A surface that mixes oily and charged side chains, many of them on loops, poses a double problem: a binder must cover the hydrocarbon without stranding a charge away from water. Here that surface belongs to an outer membrane beta-barrel protein from Flavobacterium, and the binder is a nanobody. All structures and effects on binding are a model's estimates, not measurements.

Target sequence: MKKTILLVFFLANLLAQAQNKIILSISSGATFSNIRGNDFAEENKYDFNYVGGIVIEKPINTNFSFVTGLHYENKSFKNEIDAAFFTNSMDPFVFNEGTLKVKVTLQYITIPVLFRYYFDKEKQFYFNAGPYLGFFLNTTTRVDGDKIKEDSNDIFKKIDFGWSLGIGKKFKITEKNKLSIELRDNLGLLNISDVPVQGNGTVKTNSFNLILGYEFNL

Starting nanobody: QVQLQESGGGLVQAGGSLRVSCAASGRTFGFYRHAWFRQAPGKEREFLAAMKGSGKLKYGDSVRGRFTISRDYAKNSVDLQLDGLRPEDTAVYYCAAESIYMYGGRFYVMDYWGQGTQVTVSS

Modelled complex:
Amino acid sequence: MKKTILLVFFLANLLAQAQNKIILSISSGATFSNIRGNDFAEENKYDFNYVGGIVIEKPINTNFSFVTGLHYENKSFKNEIDAAFFTNSMDPFVFNEGTLKVKVTLQYITIPVLFRYYFDKEKQFYFNAGPYLGFFLNTTTRVDGDKIKEDSNDIFKKIDFGWSLGIGKKFKITEKNKLSIELRDNLGLLNISDVPVQGNGTVKTNSFNLILGYEFNL
Amino acid sequence: QVQLQESGGGLVQAGGSLRVSCAASGRTFGFYRHAWFRQAPGKEREFLAAMKGSGKLKYGDSVRGRFTISRDYAKNSVDLQLDGLRPEDTAVYYCAAESIYMYGGRFYVMDYWGQGTQVTVSS
């Protein structure tokens, strides 16, 4: 009986404090990402791409918010591969005869579900933490800068999942508008390979994001 | 399986022209370059021309100015136009293509060759 009354009173106070409007931001930034989880995946190097989308923040109280959004996130990685493939040696007559520079890009819609803590009452400095859900859209491969038309979407799972951690700062521009800068890590925990991996290994993503945001306080 | 198929070979008189074509059948991987070679009886295989996915071209010295590699988007093929043919151009003409793909986090480079098409130039 008393526990139920305390819960109702707590929830009522949360609802009263949550009268604040939804805060919307547009965002864009750079990604710096790779894959891991088996010996061959770990031969790849981190590479840059872009991320963009919207951020939706619902304040809970003076220091805490719920944050979600919709990001188009490009997770890229690169490698150099020995191009010698014929014993009868075609190589003297082909381009880039030593190695192939390969860049792979995994394209996702990323939906974070984050708890945000502000260190200050002016809501300038913050930390985010929570899960993210990724929806695989497409993959592209570039060889020496040239995009290859290849149907390899069926070798990747449609769903990615992991932890998102971020730290950021907001800068007031006007009474209603703010800029933000955030460093975020999207650490993939799910094996995204839809095909067998050597040694029963995995393919998991990691994506560092440097995100600039423009906030509208409605 | 991906297979390359050459077509357009045949008999032609000296000074004539032929167009040989290379098309893929089966599941199509992204090819990042294509090449044409030839091999005459008793000789080593000779590079003729290559094309990258970007359209960047390279030609062998012996055929520069006479042979032209191009893509035919209507047929989805990579063609070699053989002009000013000489009896010395008599050979089996081979199409080759290269692809790269990732499987389980590992990259593979795969080479594909056609069976060849005979070009015979009579004097």
């Amino acid at each position: 009986m008393k526990k139920t009354i305390l819960l109702v009173f707590f929830l009522a106070n949360l609802l009263a404090q949550a009268q604040n409007k939804i805060i919307l931001s547009i965002s864009s930034g750079a990604t710096f990402s790779n894959i891991r989880g088996n010996d061959f995946a770990e031969e790849n190097k981190y590479d840059f791409n872009y991320v963009g989308g919207i951020v939706i923040e619902k304040p809970i109280n003076t220091n805490f918010s719920f944050v979600t959004g919709l990001h188009y996130e490009n997770k890229s990685f690169k490698n150099e591969i020995d191009a010698a493939f014929f014993t009868n040696s075609m190589d003297p007559f082909v381009f880039n005869e030593g190695t192939l520079k390969v860049k792979v890009t995994l394209q996702y819609i990323t939906i974070p579900v984050l708890f945000r803590y502000y260190f200050d009452k002016e809501k300038q400095f913050y930390f985010n933490a929570g899960p993210y859900l990724g929806f695989f859209l497409n993959t592209t491969t570039r060889v020496d800068g040239d995009k290859i038309k290849e149907d390899s979407n069926d070798i990747f799972k449609k769903i990615d999942f992991g932890w998102s951690l971020g730290i950021g700062k907001k800068f007031k521009i006007t009474e209603k508008n703010k800029l933000s800068i955030e460093l975020r890590d999207n650490l993939g925990l799910l094996n995204i390979s839809d095909v067998p991996v050597q040694g029963n290994g995995t393919v998991k993503t990691n994506s560092f994001n440097l995100i600039l945001g423009y906030e509208f306080n409605l | 399986q991906v297979q390359l198929q050459e077509s357009g070979g045949g008999l032609v008189q000296a000074g004539g022209s032929l167009r040989v074509s290379c098309a893929a059948s089966g599941r199509t991987f992204g090819f990042y370059r294509h090449a044409w070679f030839r091999q005459a009886p008793g000789k080593e295989r000779e590079f003729l021309a290559a094309m990258k996915g970007s359209g960047k071209l390279k030609y062998g010295d012996s055929v520069r100015g006479r042979f032209t590699i191009s893509r035919d988007y209507a047929k989805n093929s990579v063609d070699l136009q053989l002009d000013g043919l000489r009896p010395e151009d008599t050979a089996v003409y081979y199409c080759a293509a290269e692809s790269i793909y990732m499987y389980g986090g590992r990259f593979y480079v795969m080479d594909y060759w056609g069976q060849g098409t005979q070009v015979t130039v009579s004097s």

Numbering runs sequentially along each chain, without an antibody scheme, and substitutions always refer to the binder.

The first variant combines G53E in CDR2 with F107V in CDR3. Gly53 only grazes target Asp146, while Phe107 lies against target Asn79, Ile81, Val102 and Val104. The change is predicted to help binding. Val107 keeps Asn79 and Ile81, and Glu53 brushes target Lys147 and Lys149. Binder Met102 trades target Phe156 for Ile35 and Val104, perhaps using room the ring has vacated. Neither substitution can be credited alone, and both carry forward in the best design so far.

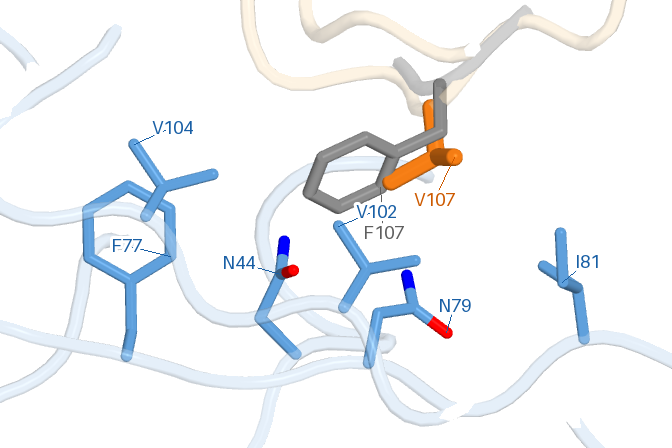
F107V near target Asn79, Ile81, Val102 and Val104, with the old side chain gray, the new one orange and target residues blue. The close-ups each come from a single predicted structure, whose polar contacts are dashed; some don't hold up in repeat predictions, and the text doesn't count them.

L57P and G104T replace a CDR2 leucine with no lasting target contact and a CDR3 glycine whose backbone hydrogen-bonds to target Asn38. The predicted result is much weaker binding, and the pair is dropped. No reliable complex emerges. Proline restricts the backbone and threonine disfavors conformations open to glycine, so either could distort its loop.

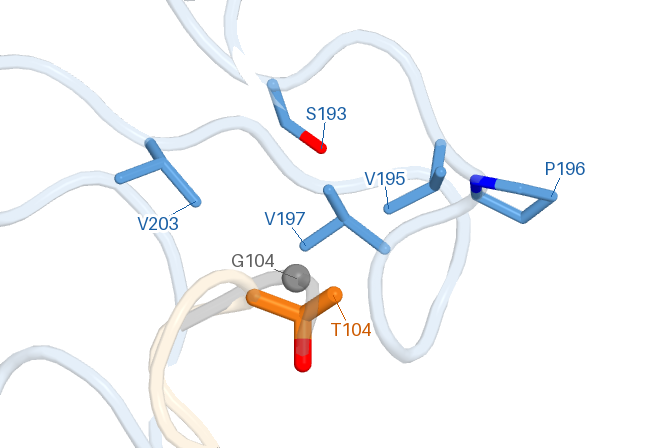
G104T near target Ser193, Val195 and Pro196.

K52M and I100L alter Lys52 in CDR2, which rests on target Phe95, and Ile100 in CDR3, which meets target Ile81 and Val143. Modeled binding strength seems far lower than for the best design so far. Met52 finds no steady partner, and Leu100 retains only Val143. Moving the branch point one carbon outward may spoil the fit, although the lost lysine could matter as much.

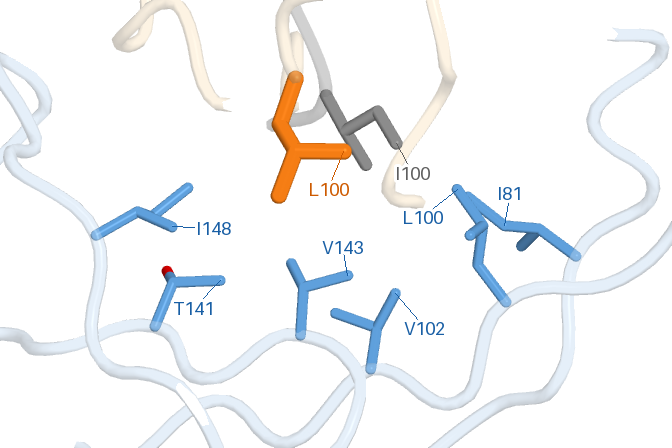
I100L near target Ile81, Val102 and Val143.

The next variant, K52N with K58Y, changes two lysines that touch target Phe95. Lys58 also lies along target Phe93 and Val94 and hydrogen-bonds to the Phe93 backbone. In the model, the pair appears to impair binding. Asn52 loses contact, and Tyr58 keeps only Phe95. Lysine probably suits this loop because its long stem can cover a ring while its tip reaches an oxygen.

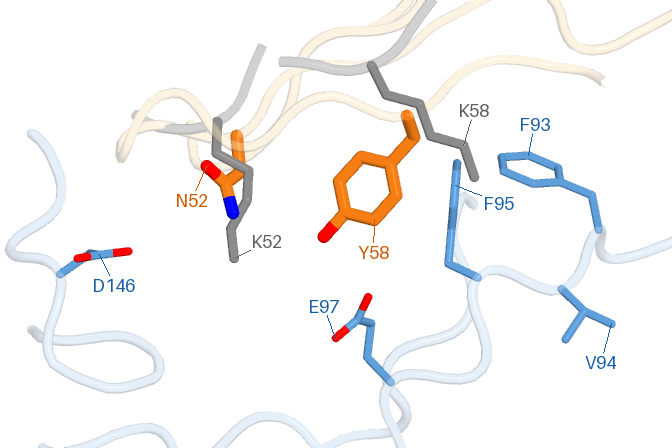
K58Y and K52N near target Phe93, Val94 and Phe95.

R27Y comes with A50L. Arg27 in CDR1 forms salt bridges with target Asp151 and Asp154 and a hydrogen bond to the Asp151 backbone, while Ala50 in CDR2 sits against target Phe95. This binder is predicted to underperform the best design so far by a wide margin. Tyr27 makes no stable contact, and Leu50 merely skims target Phe85. Tyrosine cannot pair with the acids as arginine does, and leucine may crowd the Phe95 loop.

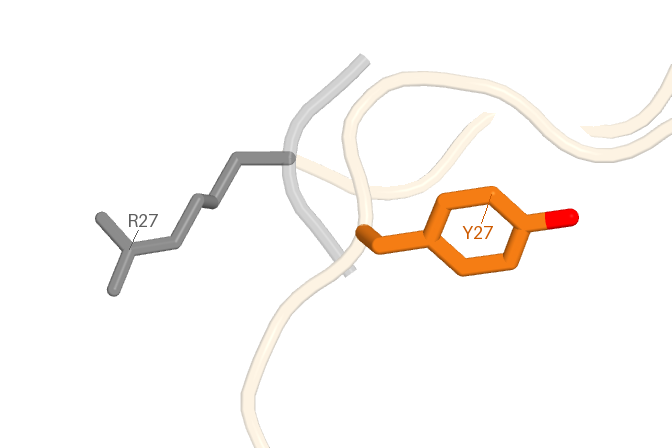
R27Y, with the old binder laid onto the new pose and no target residue close enough to draw.

R27K, F29L, Y32L and Y103M are made together. In CDR1, Arg27 holds the two aspartates, Phe29 lightly touches the target around Lys149 and Ile155, and Tyr32 covers target Leu100 and Val143. Tyr103 in CDR3 covers target Ile155 and Val195. Once these substitutions are made, the binder is expected to grip much more loosely. Lys27 only grazes Asp151, so charge alone seems insufficient there. Leu32 exchanges Leu100 for target Phe85, and Met103 loses Ile155, suggesting that the broad rings fit better.

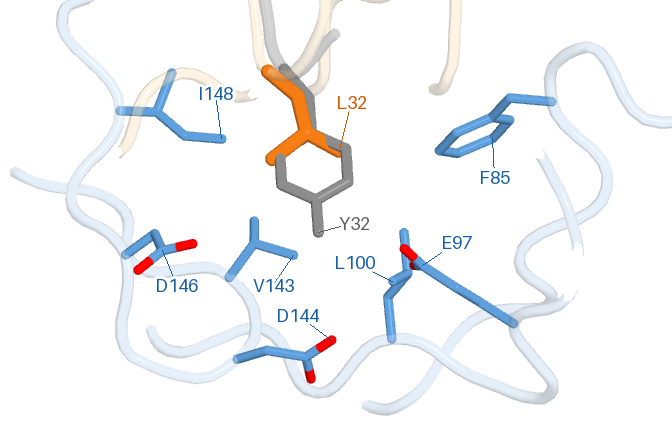
Y32L near target Phe85, Leu100 and Val143.

Another variant joins Y32F, K52R, E98D and Y103K. Tyr32, Lys52 and Tyr103 begin with the contacts already described, and Glu98 in CDR3 leans on target Phe85. The change is predicted to hurt binding. Phe32 keeps its partners and adds target Ile148, while Arg52 trades Phe95 for salt bridges with target Glu97 and Asp144. However, the shorter Asp98 loses contact, Lys103 loses Ile155, and binder Arg27 releases Asp154. The new ion pairs apparently do not repay these losses.

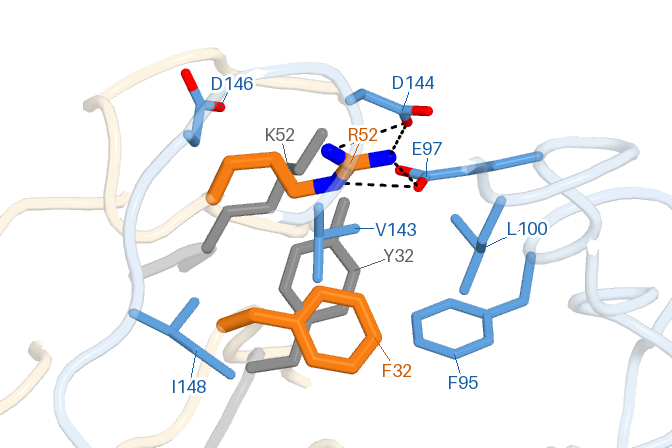
Y32F and K52R near target Phe95, Glu97, Val143 and Asp144.

L57I and R106Y change the noncontacting Leu57 and the CDR3 residue Arg106, which lies on target Phe40. The prediction is reduced binding. Ile57 still has no partner and Tyr106 still meets Phe40, but binder Ala50, Lys58 and Met102 each lose an interaction. Arginine may offer the ring a cation–π attraction that tyrosine lacks, though the local contacts do not explain the result.

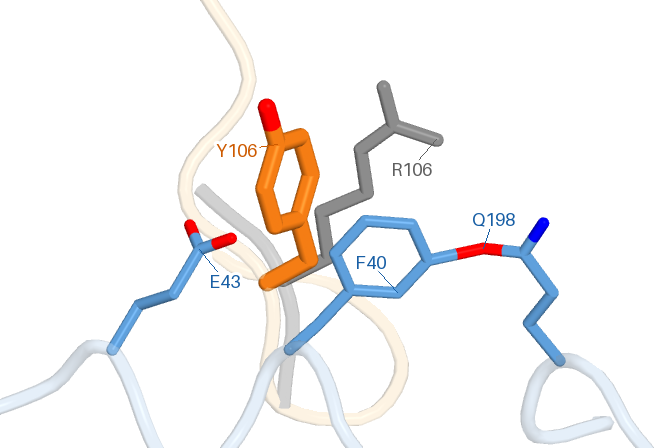
R106Y near target Phe40, Glu43 and Gln198.

G30E is paired with I100L. Gly30 in CDR1 just reaches target Ile148 and Lys149, and Ile100 bridges target Ile81 and Val143. Computed binding strength seems lower than for the best design so far. The binder shifts, placing Glu30 against Lys149 and Leu100 against Ile148, and binder Arg27 loses both salt bridges. The new packing probably comes at the expense of that anchor.

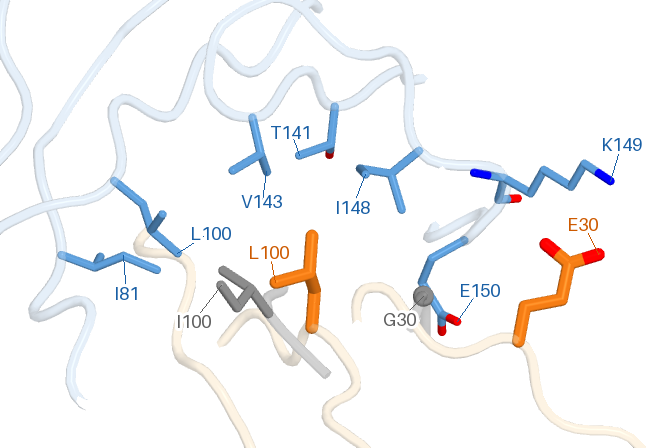
I100L and G30E near target Ile81, Val143, Ile148 and Lys149.

K58F and I100S remove the lysine bound to the target's Phe93 loop and the isoleucine on target Ile81 and Val143. As modeled, they appear to impair binding severely, and no dependable pose is found. Phenylalanine cannot donate the lysine's hydrogen bond, and serine is small and polar for an oily patch, so two separate footholds may be lost.

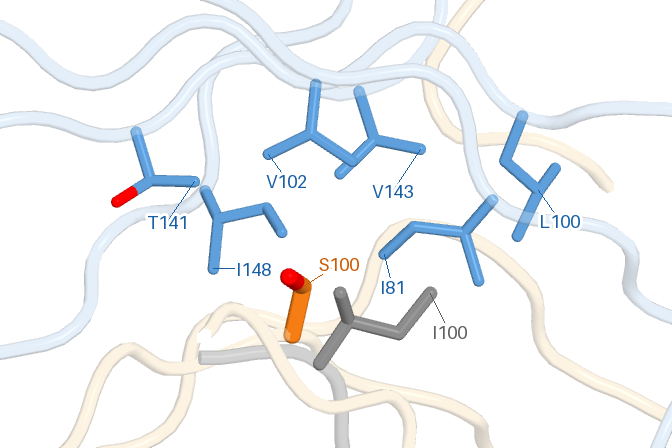
I100S near target Ile81, Val102 and Val143.

The next set is T28D, K52M, S54D and L57I. Thr28 in CDR1 brushes target Asp151, Lys52 rests on target Phe95, Ser54 in CDR2 hydrogen-bonds to target Asp146, and Leu57 has no partner. This binder is expected to fall well short of the best design so far. Asp28 gains a salt bridge with target Lys149, but Met52 again loses contact and Asp54 hardly touches Asp146. Replacing a hydrogen-bond donor with an acid beside another acid is likely unfavorable.

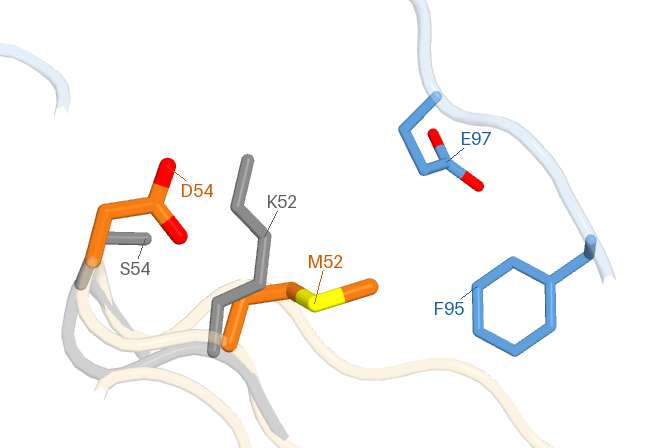
K52M and S54D, with the old binder laid onto the new pose and target Phe95 and Glu97 drawn.

F29Y, A97K, G104P and R106N span CDR1 and CDR3. Phe29 skirts the target near Lys149, Ala97 makes no steady contact, Gly104 bonds to target Asn38, and Arg106 covers target Phe40. With these in place, the predicted grip is far looser. Pro104 meets target Ile155, Ser193 and Val195, and Asn106 adds a hydrogen bond to target Asn79, but the Asn38 bond disappears. As with threonine at 104, a loop deprived of its glycine is a plausible cause.

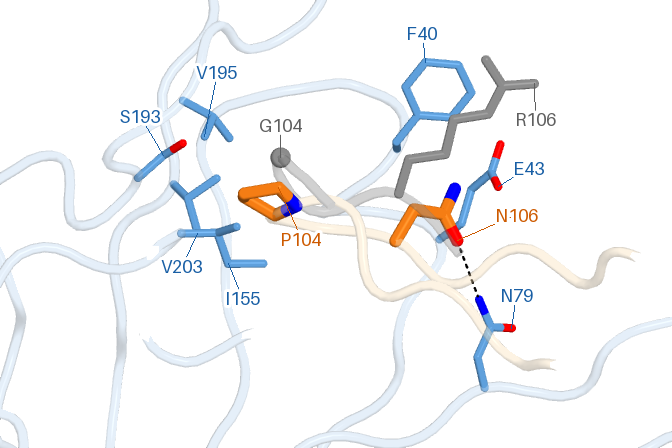
G104P and R106N near target Phe40, Asn79, Ile155 and Val195.

R106Y returns with V109T, both in CDR3, where Arg106 contacts target Phe40 and Val109 contacts target Ile81. The change is predicted to hurt binding greatly. The pose moves, Tyr106 stays on Phe40, and both Thr109 and binder Ile100 draw away from Ile81. Threonine has valine's shape with a hydroxyl in place of a methyl, which probably suits this nonpolar spot poorly.

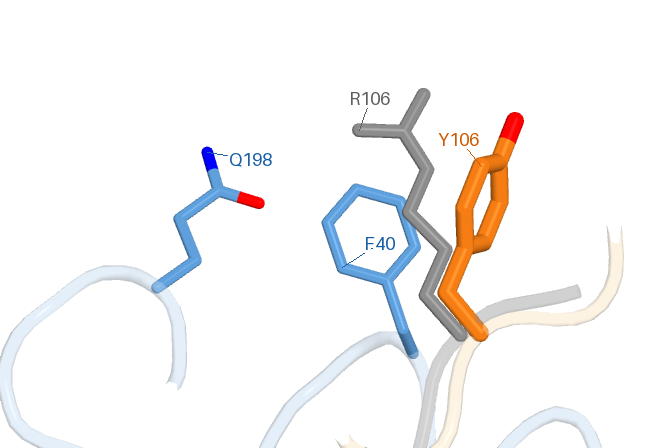
R106Y near target Phe40 and Gln198.

T28H is combined with A96I, A97M and D111H in CDR3. Thr28 grazes target Asp151, Ala96 touches target Met90, and Ala97 has no partner. Asp111 lies on target Phe86 and hydrogen-bonds to target Ser89. The predicted result is enhanced binding. Ile96 and His111 both settle against target Phe85, and binder Arg33 gains target Phe93 and the Ala83 backbone, while His28 and Met97 touch little or nothing. Better coverage of the aromatic loop is a likely reason, though no substitution is isolated. All four are kept.

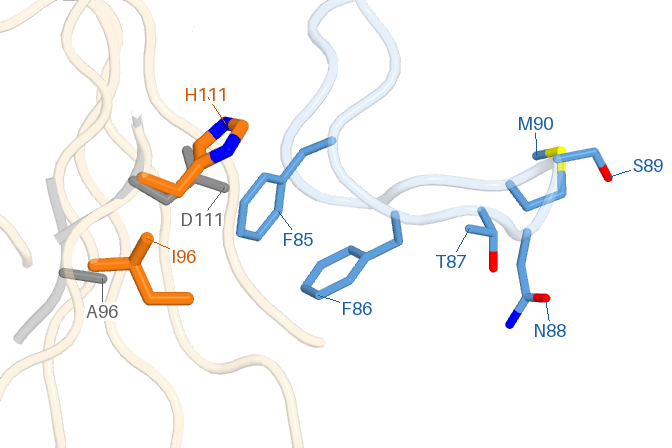
D111H and A96I near target Phe85, Phe86, Ser89 and Met90.

This variant is the best overall. It carries T28H, G53E, A96I, A97M, F107V and D111H, and is predicted to bind far better than the starting nanobody, with a confidently modeled interface.

Final nanobody: QVQLQESGGGLVQAGGSLRVSCAASGRHFGFYRHAWFRQAPGKEREFLAAMKESGKLKYGDSVRGRFTISRDYAKNSVDLQLDGLRPEDTAVYYCIMESIYMYGGRVYVMHYWGQGTQVTVSS

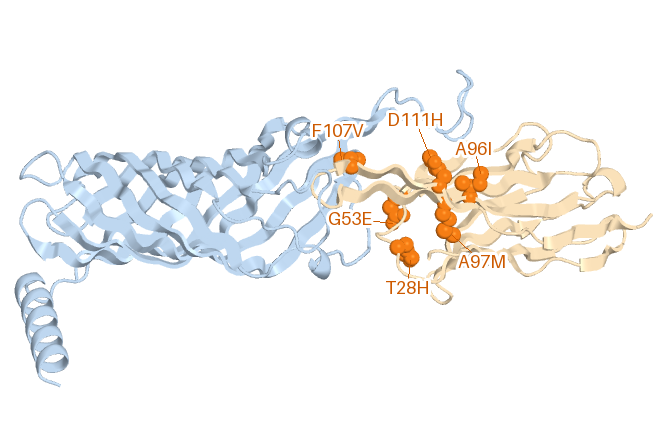
The final complex, with the target pale blue, the binder pale orange and side chains that differ from the start as orange spheres.

Because every variant changes several residues, the preferences at single positions remain inferences. The predictions favor broad coverage of the target's aromatic loop: binder Ile96, His111 and Trp113 on Phe85, framework Phe37, Arg45 and Trp113 on Phe86, and Arg33, a small Ala50 and lysines at 52 and 58 around Phe93 and Phe95. The target's aliphatic surface is best met by binder Ile100, Met102 and Val109, with valine sufficient at 107 and aromatic rings at 32 and 103. At the edges, the model favors binder Arg27 toward target Asp151 and Asp154, Ser54 beside target Asp146, Gly104 at target Asn38, and Arg106 on target Phe40.

The predictions argue against polar side chains at binder 100 or 109, leucine at 100, an acid at 54, and replacing Arg27, Gly104 or either of those two lysines. They also give no reason to pursue a new salt bridge at the cost of existing packing.